The target is the head completion nuclease of Enterobacteria phage T4.

Target sequence: MAYSGKWVPKNISKYRGDPKKITYRSNWEKFFFEWLDKNPEIIAWGSETAVIPYFCNAEGKKRRYFMDIWMKDSSGQEFFIEIKPKKETQPPVKPAHLTTAAKKRFMNEIYTWSVNTDKWKAAQSLAEKRGIKFRILTEDGLRALGFKGA

Starting binder, a nanobody (numbered sequentially along the chain): EVQLVESGGGVVQPGRSLRLSCAASGFTISFTAMHWVRQAPGKGLEWIGNILGGGSTNYNPSLKSLVTISRDDSTNTLYLQMNSLRAEDTAIYYCAKDRLIWPASETNLHKLYWGKGTLVTVSS

The predicted pose of the binder on its target:
């Protein structure tokens, strides 16, 4: 379920980028923006401010994507954070019965997982070169931070 | 600077209850996971439980019926309520700050900030 909207930080000095152009694409992003904004241990952050080049094996060509979040904590440690459902961080599971609908869903899951794997390998490699930690934030992580929704 | 100061320890009779406090400074307690851990004399560390940034709690199953973890966000203080204390509950009790934004595969051991501990002695 996708929710989107304009979002404005209360702590503008922490935001890196145009604070008038922040858009959340989900309730997960909205919650995490609020968490970043309120948390005194986060001294700087930005949404879609880092561009990650990668080779997309599923398409056979070079692509780029925007990292969901860049942030810096009070120790100076920087993070790249991708927000994704846990299911998408794991290899797809072949359905027991391959109806036409099940086959189509399974093929889409394979494509998504292949693209995400390529993206995340590239993000991890770039992060390592820059002393940045790459992390994937799933529903488990969001619940641990206080997310109550779906 | 992260600082954690436990208090409320002391000598207590078996069967009684005790509440430990952990005063936190240098961070906001509601934005992180906080743990209680104890170490009985001559024993290894025993994880008691935690409270997550969102307020949900998890407990060591062997202690679940005896302990309650809570916090007061307005005073930045973590609590451990212990009931029906037994001699085997004699230990140094520590609070610890977790750095978990990522509860995934990384363990809490290399990310914890520890308090200095408070001694609880359960003795007649």

All structures and binding changes here are computed predictions, not measurements.

What does the binder mutation I101→F do to binding?

Prediction: It leaves binding about the same. In CDR3, I101 rests against target W35 and M71. The larger phenylalanine, in a shifted pose, also reaches target F32, F79, I81, R135, L137 and L145, a mostly hydrophobic patch. Elsewhere, binder F31 and A33 gain backbone hydrogen bonds, while F31 and W102 lose some packing. The gains and losses may cancel. The starting design remains the parent sequence.

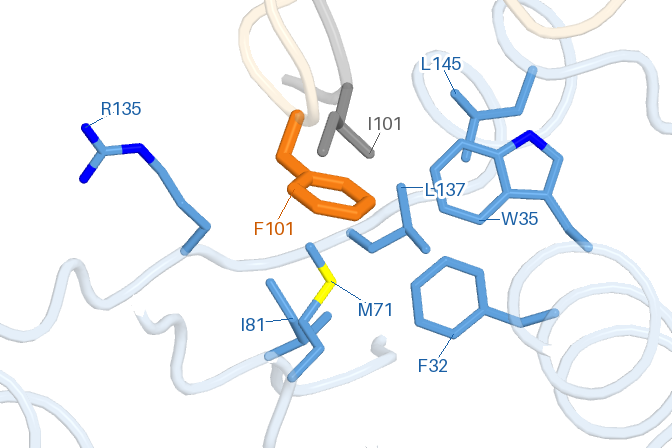
I101→F beside target F32, W35, M71 and I81, with the old side chain gray, the new one orange and target residues blue. In every panel, a dashed line is a polar contact in that particular model; the discussion ignores those that don't recur across predictions.

If we introduce W102→D, should we expect the binder to improve?

Prediction: Yes, improvement is expected. The CDR3 tryptophan lies against target I81 and R135. Aspartate gives up I81 but keeps touching R135 and forms a salt bridge with it, suggesting that an opposite charge suits this arginine better than a bulky ring. The pose also shifts: binder F31 gains a backbone hydrogen bond to target W35, and binder L100 meets target W35 and E41. This candidate becomes the parent sequence.

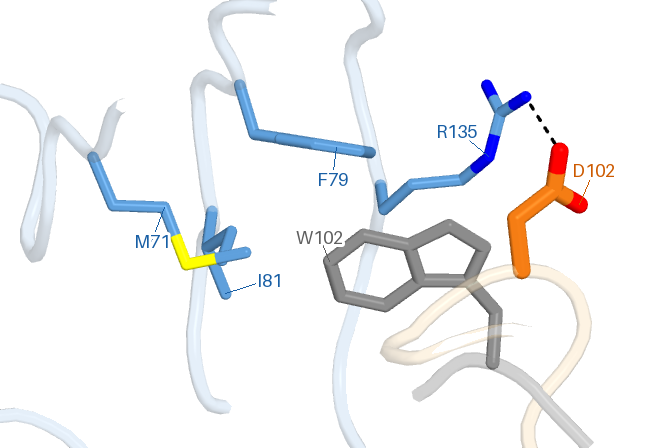
W102→D with target M71, F79, I81 and R135.

Is I101→F + D102→E likely to hurt the interaction with the target?

Prediction: No, the interaction probably stays the same. Phenylalanine keeps the isoleucine's contacts with target F32, M71, I81 and R135 and adds W35 and F79. Glutamate preserves the salt bridge to target R135, though not the packing against it. Since the mutations arrive together, both could be neutral or one could offset the other. Neither is carried forward from this candidate.

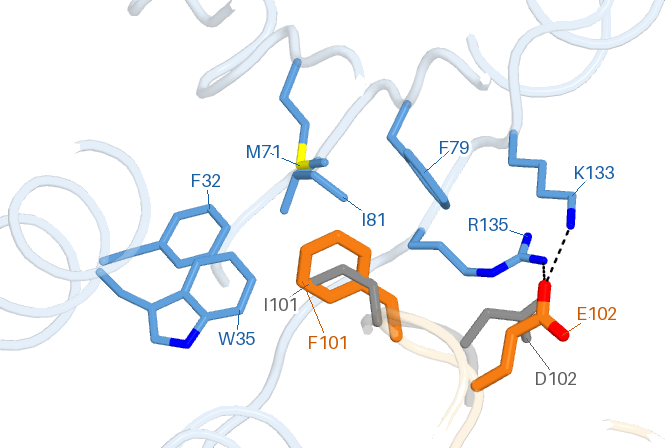
I101→F + D102→E among target F32, W35, M71, F79, I81 and R135.

Does D102→E on its own help or hurt?

Prediction: It helps. Both acids lie against target R135 and form a salt bridge with it, so the contacts alone do not explain the gain. Glutamate's extra methylene may let the charges meet more comfortably. The comparison also suggests that I101→F cancels this benefit in the previous candidate. E102 joins the parent sequence.

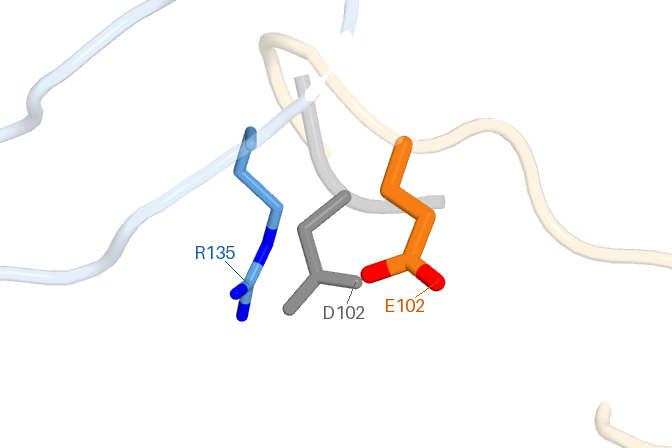
D102→E next to target R135.

What consequence does S56→D have for binding to the target?

Prediction: Essentially none. Neither serine nor aspartate at this CDR2 position makes lasting contact with the target. Elsewhere, binder L52 and L100 pick up target R143 and D73, respectively, while binder E102 loses its salt bridge and binder R99 comes near the similarly charged target K133. These rearrangements bring no clear net change, and the parent sequence keeps S56.

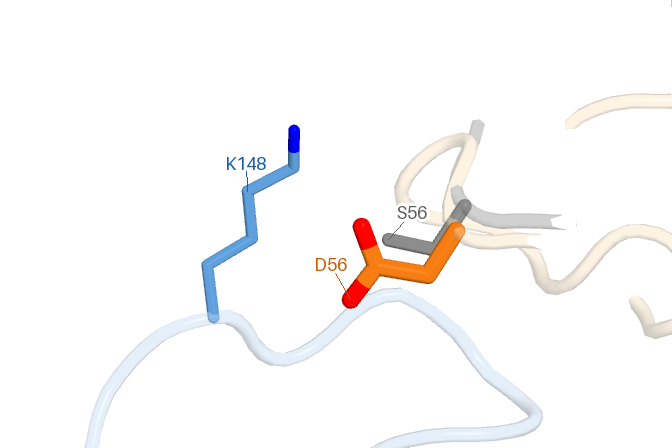
S56→D with target K148.

Can you explain what F27→K + F31→G does to binding?

Prediction: It greatly impairs binding. In the parent's CDR1, F27 touches target E41, while F31 spreads across target W35, K38, N39 and P40 and makes a backbone hydrogen bond to W35. The candidate has no reliable bound arrangement, so its contacts cannot be read. Glycine removes a broad packing surface and loosens the backbone, a plausible cause, although the lysine's share is unknown. Both mutations are dropped.

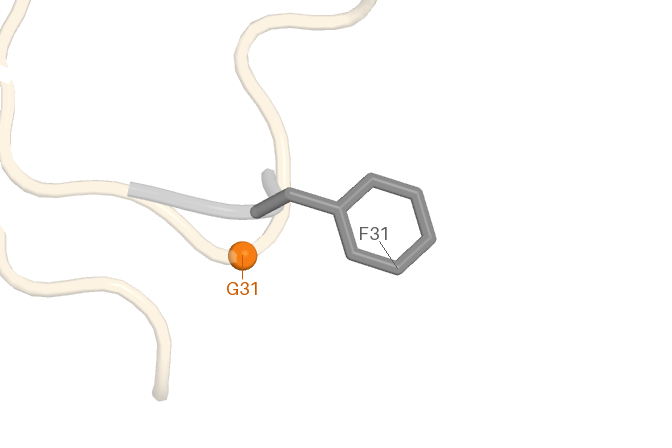
F31→G, with the old binder laid onto the new pose and no target residue near enough to draw.

Should we expect a better binder from K97→N?

Prediction: No, expect a steep decline. K97, at the base of CDR3, forms a salt bridge with target E41. Asparagine is shorter and uncharged, and with it the binder can no longer be placed confidently on the target. As this is a single mutation, the lysine itself appears important, probably through that charge pairing. K97 stays.

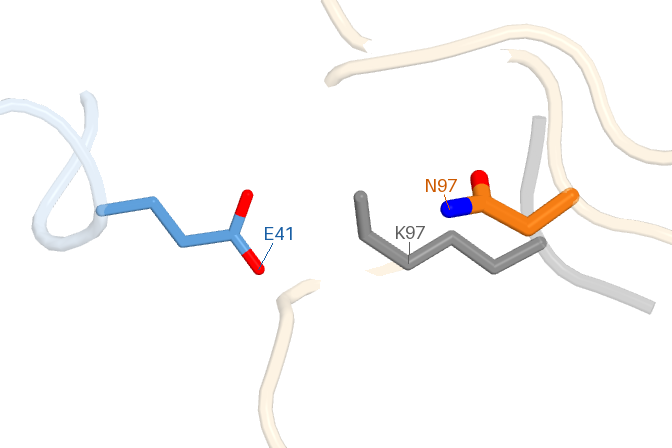
K97→N with target E41.

Would G26→R + F27→R be likely to harm the interaction?

Prediction: No, it should actually help. In CDR1, R27 keeps the phenylalanine's packing against target E41 and adds a salt bridge, as arginine's long stem and charged tip allow. G26 only grazes that glutamate, and R26 finds no consistent partner. Binder I101 also gains target W35, while binder P103 loses target A144. The contacts point toward position 27, but this pair cannot settle the credit. Both arginines enter the parent sequence.

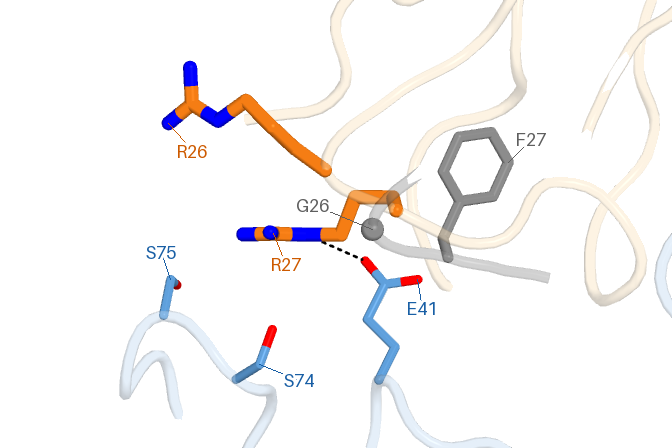
G26→R + F27→R with target E41, S74 and S75.

Does T32→I + I101→L help or hurt?

Prediction: It hurts. Binder position 32, in CDR1, only brushes target A144 and L145 with either side chain. Leucine at 101 retains target F32, M71, I81 and R135 but loses W35. Leucine and isoleucine are equal in size and branch differently, so this hydrophobic patch may be sensitive to shape. An effect of T32→I on its own loop is also possible. The parent sequence is unchanged.

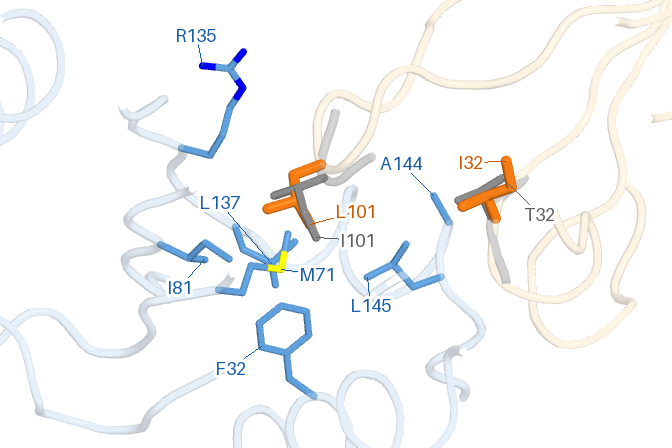
T32→I + I101→L with target F32, M71, I81, R135, A144 and L145.

What follows for binding from L100→P + I101→F?

Prediction: Binding becomes weaker. Binder L100 nestles against target W35, M71 and D73, and proline holds none of these contacts. F101 adds target F79, and CDR1 gains some contacts, but binder R27, L52 and P103 each lose packing. Proline may cost both a useful side chain and the preferred bend of CDR3, though phenylalanine could share the blame. Neither mutation is kept.

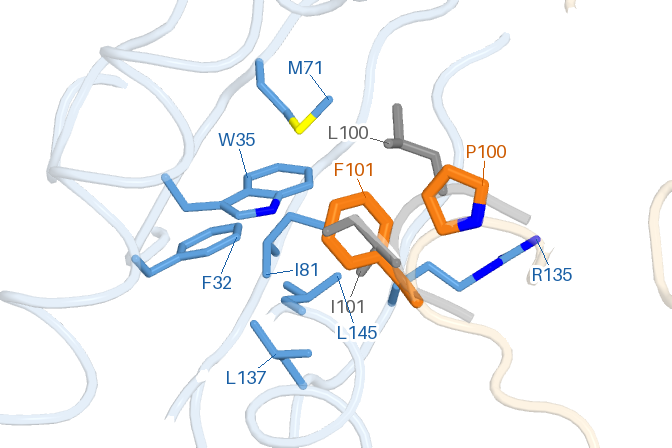
L100→P + I101→F with target F32, W35, M71, I81 and R135.

What does T32→Y do to the binder's hold on the target?

Prediction: It impairs binding. The threonine sits lightly by target A144 and L145, whereas tyrosine leans on target W35 and hydrogen bonds to N39 and E41. Despite these and other gains, binder I101 loses target F32 and W35, and binder R27 loses its packing against target E41. The large ring may be competing for surface that other binder residues already use well. The parent sequence retains T32.

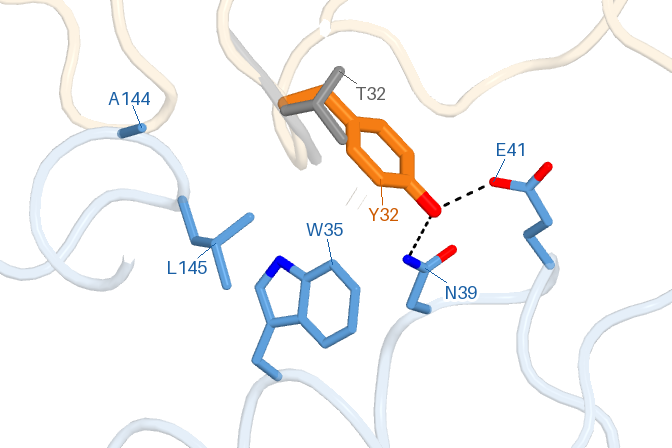
T32→Y with target W35, N39, E41, A144 and L145.

If we introduce L100→W, is an improvement likely?

Prediction: No, expect no meaningful change. Tryptophan keeps the leucine's contacts with target W35, M71 and D73 and extends to E41 and F79. Its binder neighbor I101, however, loses target W35 and M71, and the CDR1 contacts around target E41 are reshuffled. The added bulk seems to redistribute packing without improving it. L100 remains.

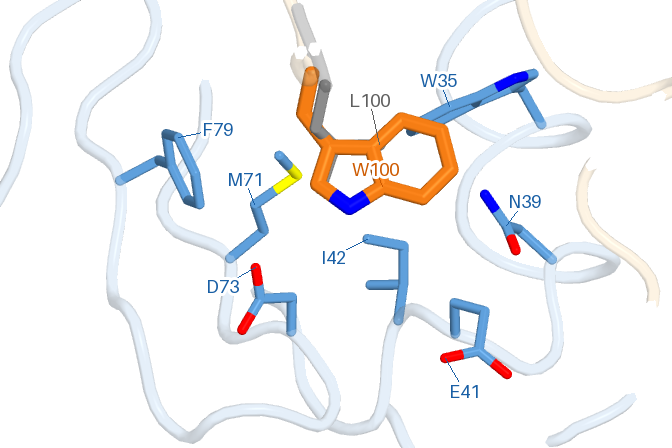
L100→W among target W35, E41, M71, D73 and F79.

Could you say whether R27→F is likely to hurt the interaction?

Prediction: Yes, it likely hurts slightly. Restoring phenylalanine keeps the packing against target E41 but removes the salt bridge. Binder I101 also loses target W35, and binder P103 regains target A144. With R26 still present, this candidate isolates position 27 and suggests a modest benefit from its positive charge, while leaving room for a contribution from R26. The parent sequence keeps R27.

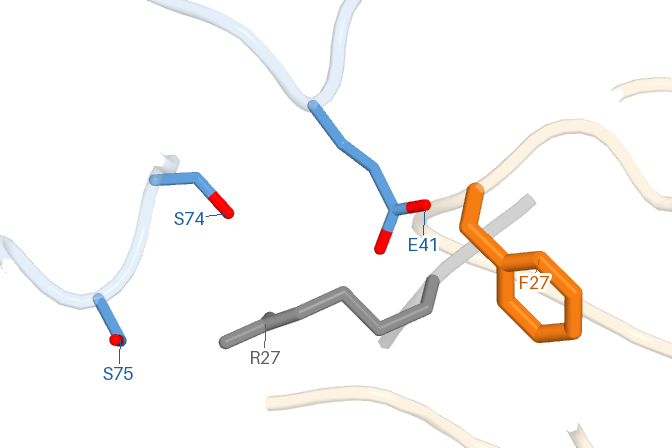
R27→F with target E41, S74 and S75.

Does P103→H help or hurt?

Prediction: It hurts badly. This CDR3 proline sits against G141 in a target helix, where the absence of a side chain permits a close approach. With histidine, no dependable pose emerges. The larger, polar ring may not fit there, or the loop may need proline's rigidity, and there are no trustworthy new contacts to distinguish the two. P103 is retained.

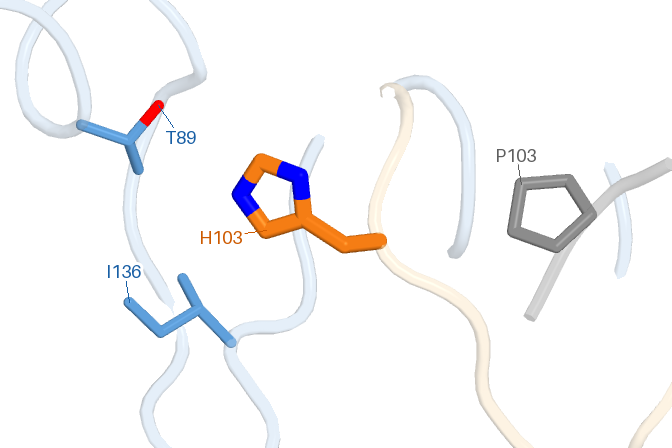
P103→H with target T89 and I136, the old binder laid onto the new pose.

What consequence does A33→V + I101→Y have for binding?

Prediction: Binding becomes far weaker. In CDR1, A33 makes a backbone-to-backbone hydrogen bond with target A144, while binder I101 occupies the patch formed by target F32, W35, M71, I81 and R135. The candidate's placement is too uncertain to assign contacts. Branched valine might disturb the backbone pairing, or tyrosine might push a hydroxyl into nonpolar surroundings. Neither is tested alone, and neither is carried forward.

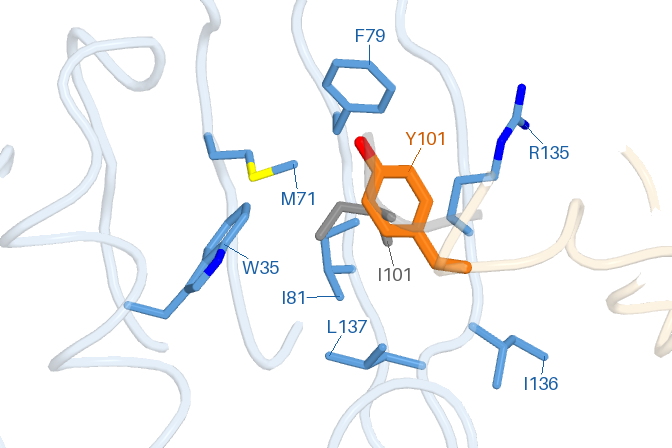
I101→Y with target W35, M71, F79, I81 and R135.

How does S56→D + E102→D affect binding?

Prediction: It impairs binding. Binder S56 scarcely reaches target K148, and D56 now forms a salt bridge with it. The shorter acid at 102, however, loses its bridge to target R135 and has no stable partner, while binder L52 and P103 lose packing. Position 102 is the likelier cause, since in an earlier parent S56→D alone is neutral, and D102→E alone is a gain. The parent sequence stands.

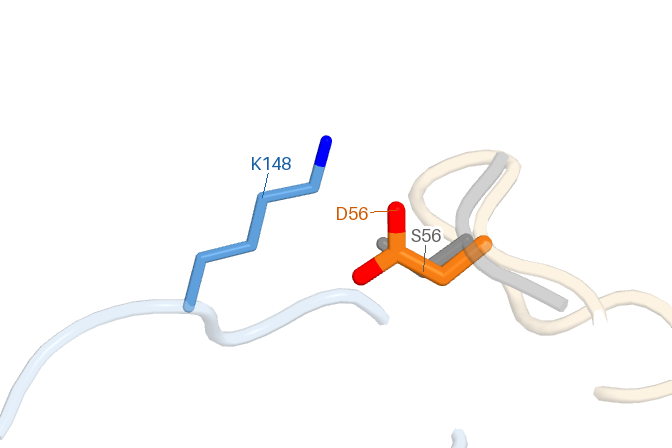
S56→D beside target K148.

The best design overall carries G26→R + F27→R + W102→E. It is predicted to bind far better than the starting design, and its interface is modelled with confidence.

Final sequence: EVQLVESGGGVVQPGRSLRLSCAASRRTISFTAMHWVRQAPGKGLEWIGNILGGGSTNYNPSLKSLVTISRDDSTNTLYLQMNSLRAEDTAIYYCAKDRLIEPASETNLHKLYWGKGTLVTVSS

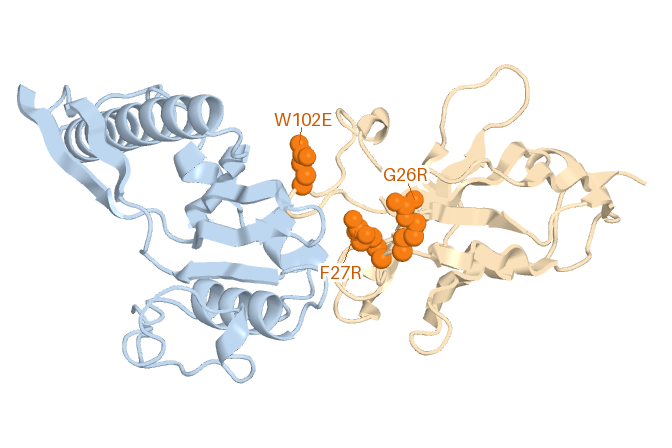
The whole final complex, with the target pale blue, the binder pale orange and the side chains that differ from the start as orange spheres.

Against this target, the predictions favor complementary charges around a hydrophobic center. Target E41 calls for positive partners: binder K97 appears critical, and R27 adds a smaller benefit. R26 accompanies them without an established role. Target R135 calls for an acid at binder position 102, where glutamate ranks above aspartate and aspartate above tryptophan.

For packing, the favored binder has aromatic F31 against target W35, K38, N39 and P40, leucine at 100 (or tryptophan, at no gain), isoleucine at 101 in the patch around target M71 and I81, and compact P103 against target G141. It also preserves the backbone hydrogen bonds from binder A33 and G53 to target A144 and from binder G54 to target K148, along with binder L52 resting on target A144.

The predictions argue against asparagine at binder position 97, histidine at 103 and tyrosine at 32. They also disfavor F27→K + F31→G, A33→V + I101→Y, T32→I + I101→L, L100→P + I101→F and S56→D + E102→D, each judged as a pair. Above all, they do not reward bulk merely for touching more of the target, since a larger side chain often gains its contacts while other binder residues lose theirs.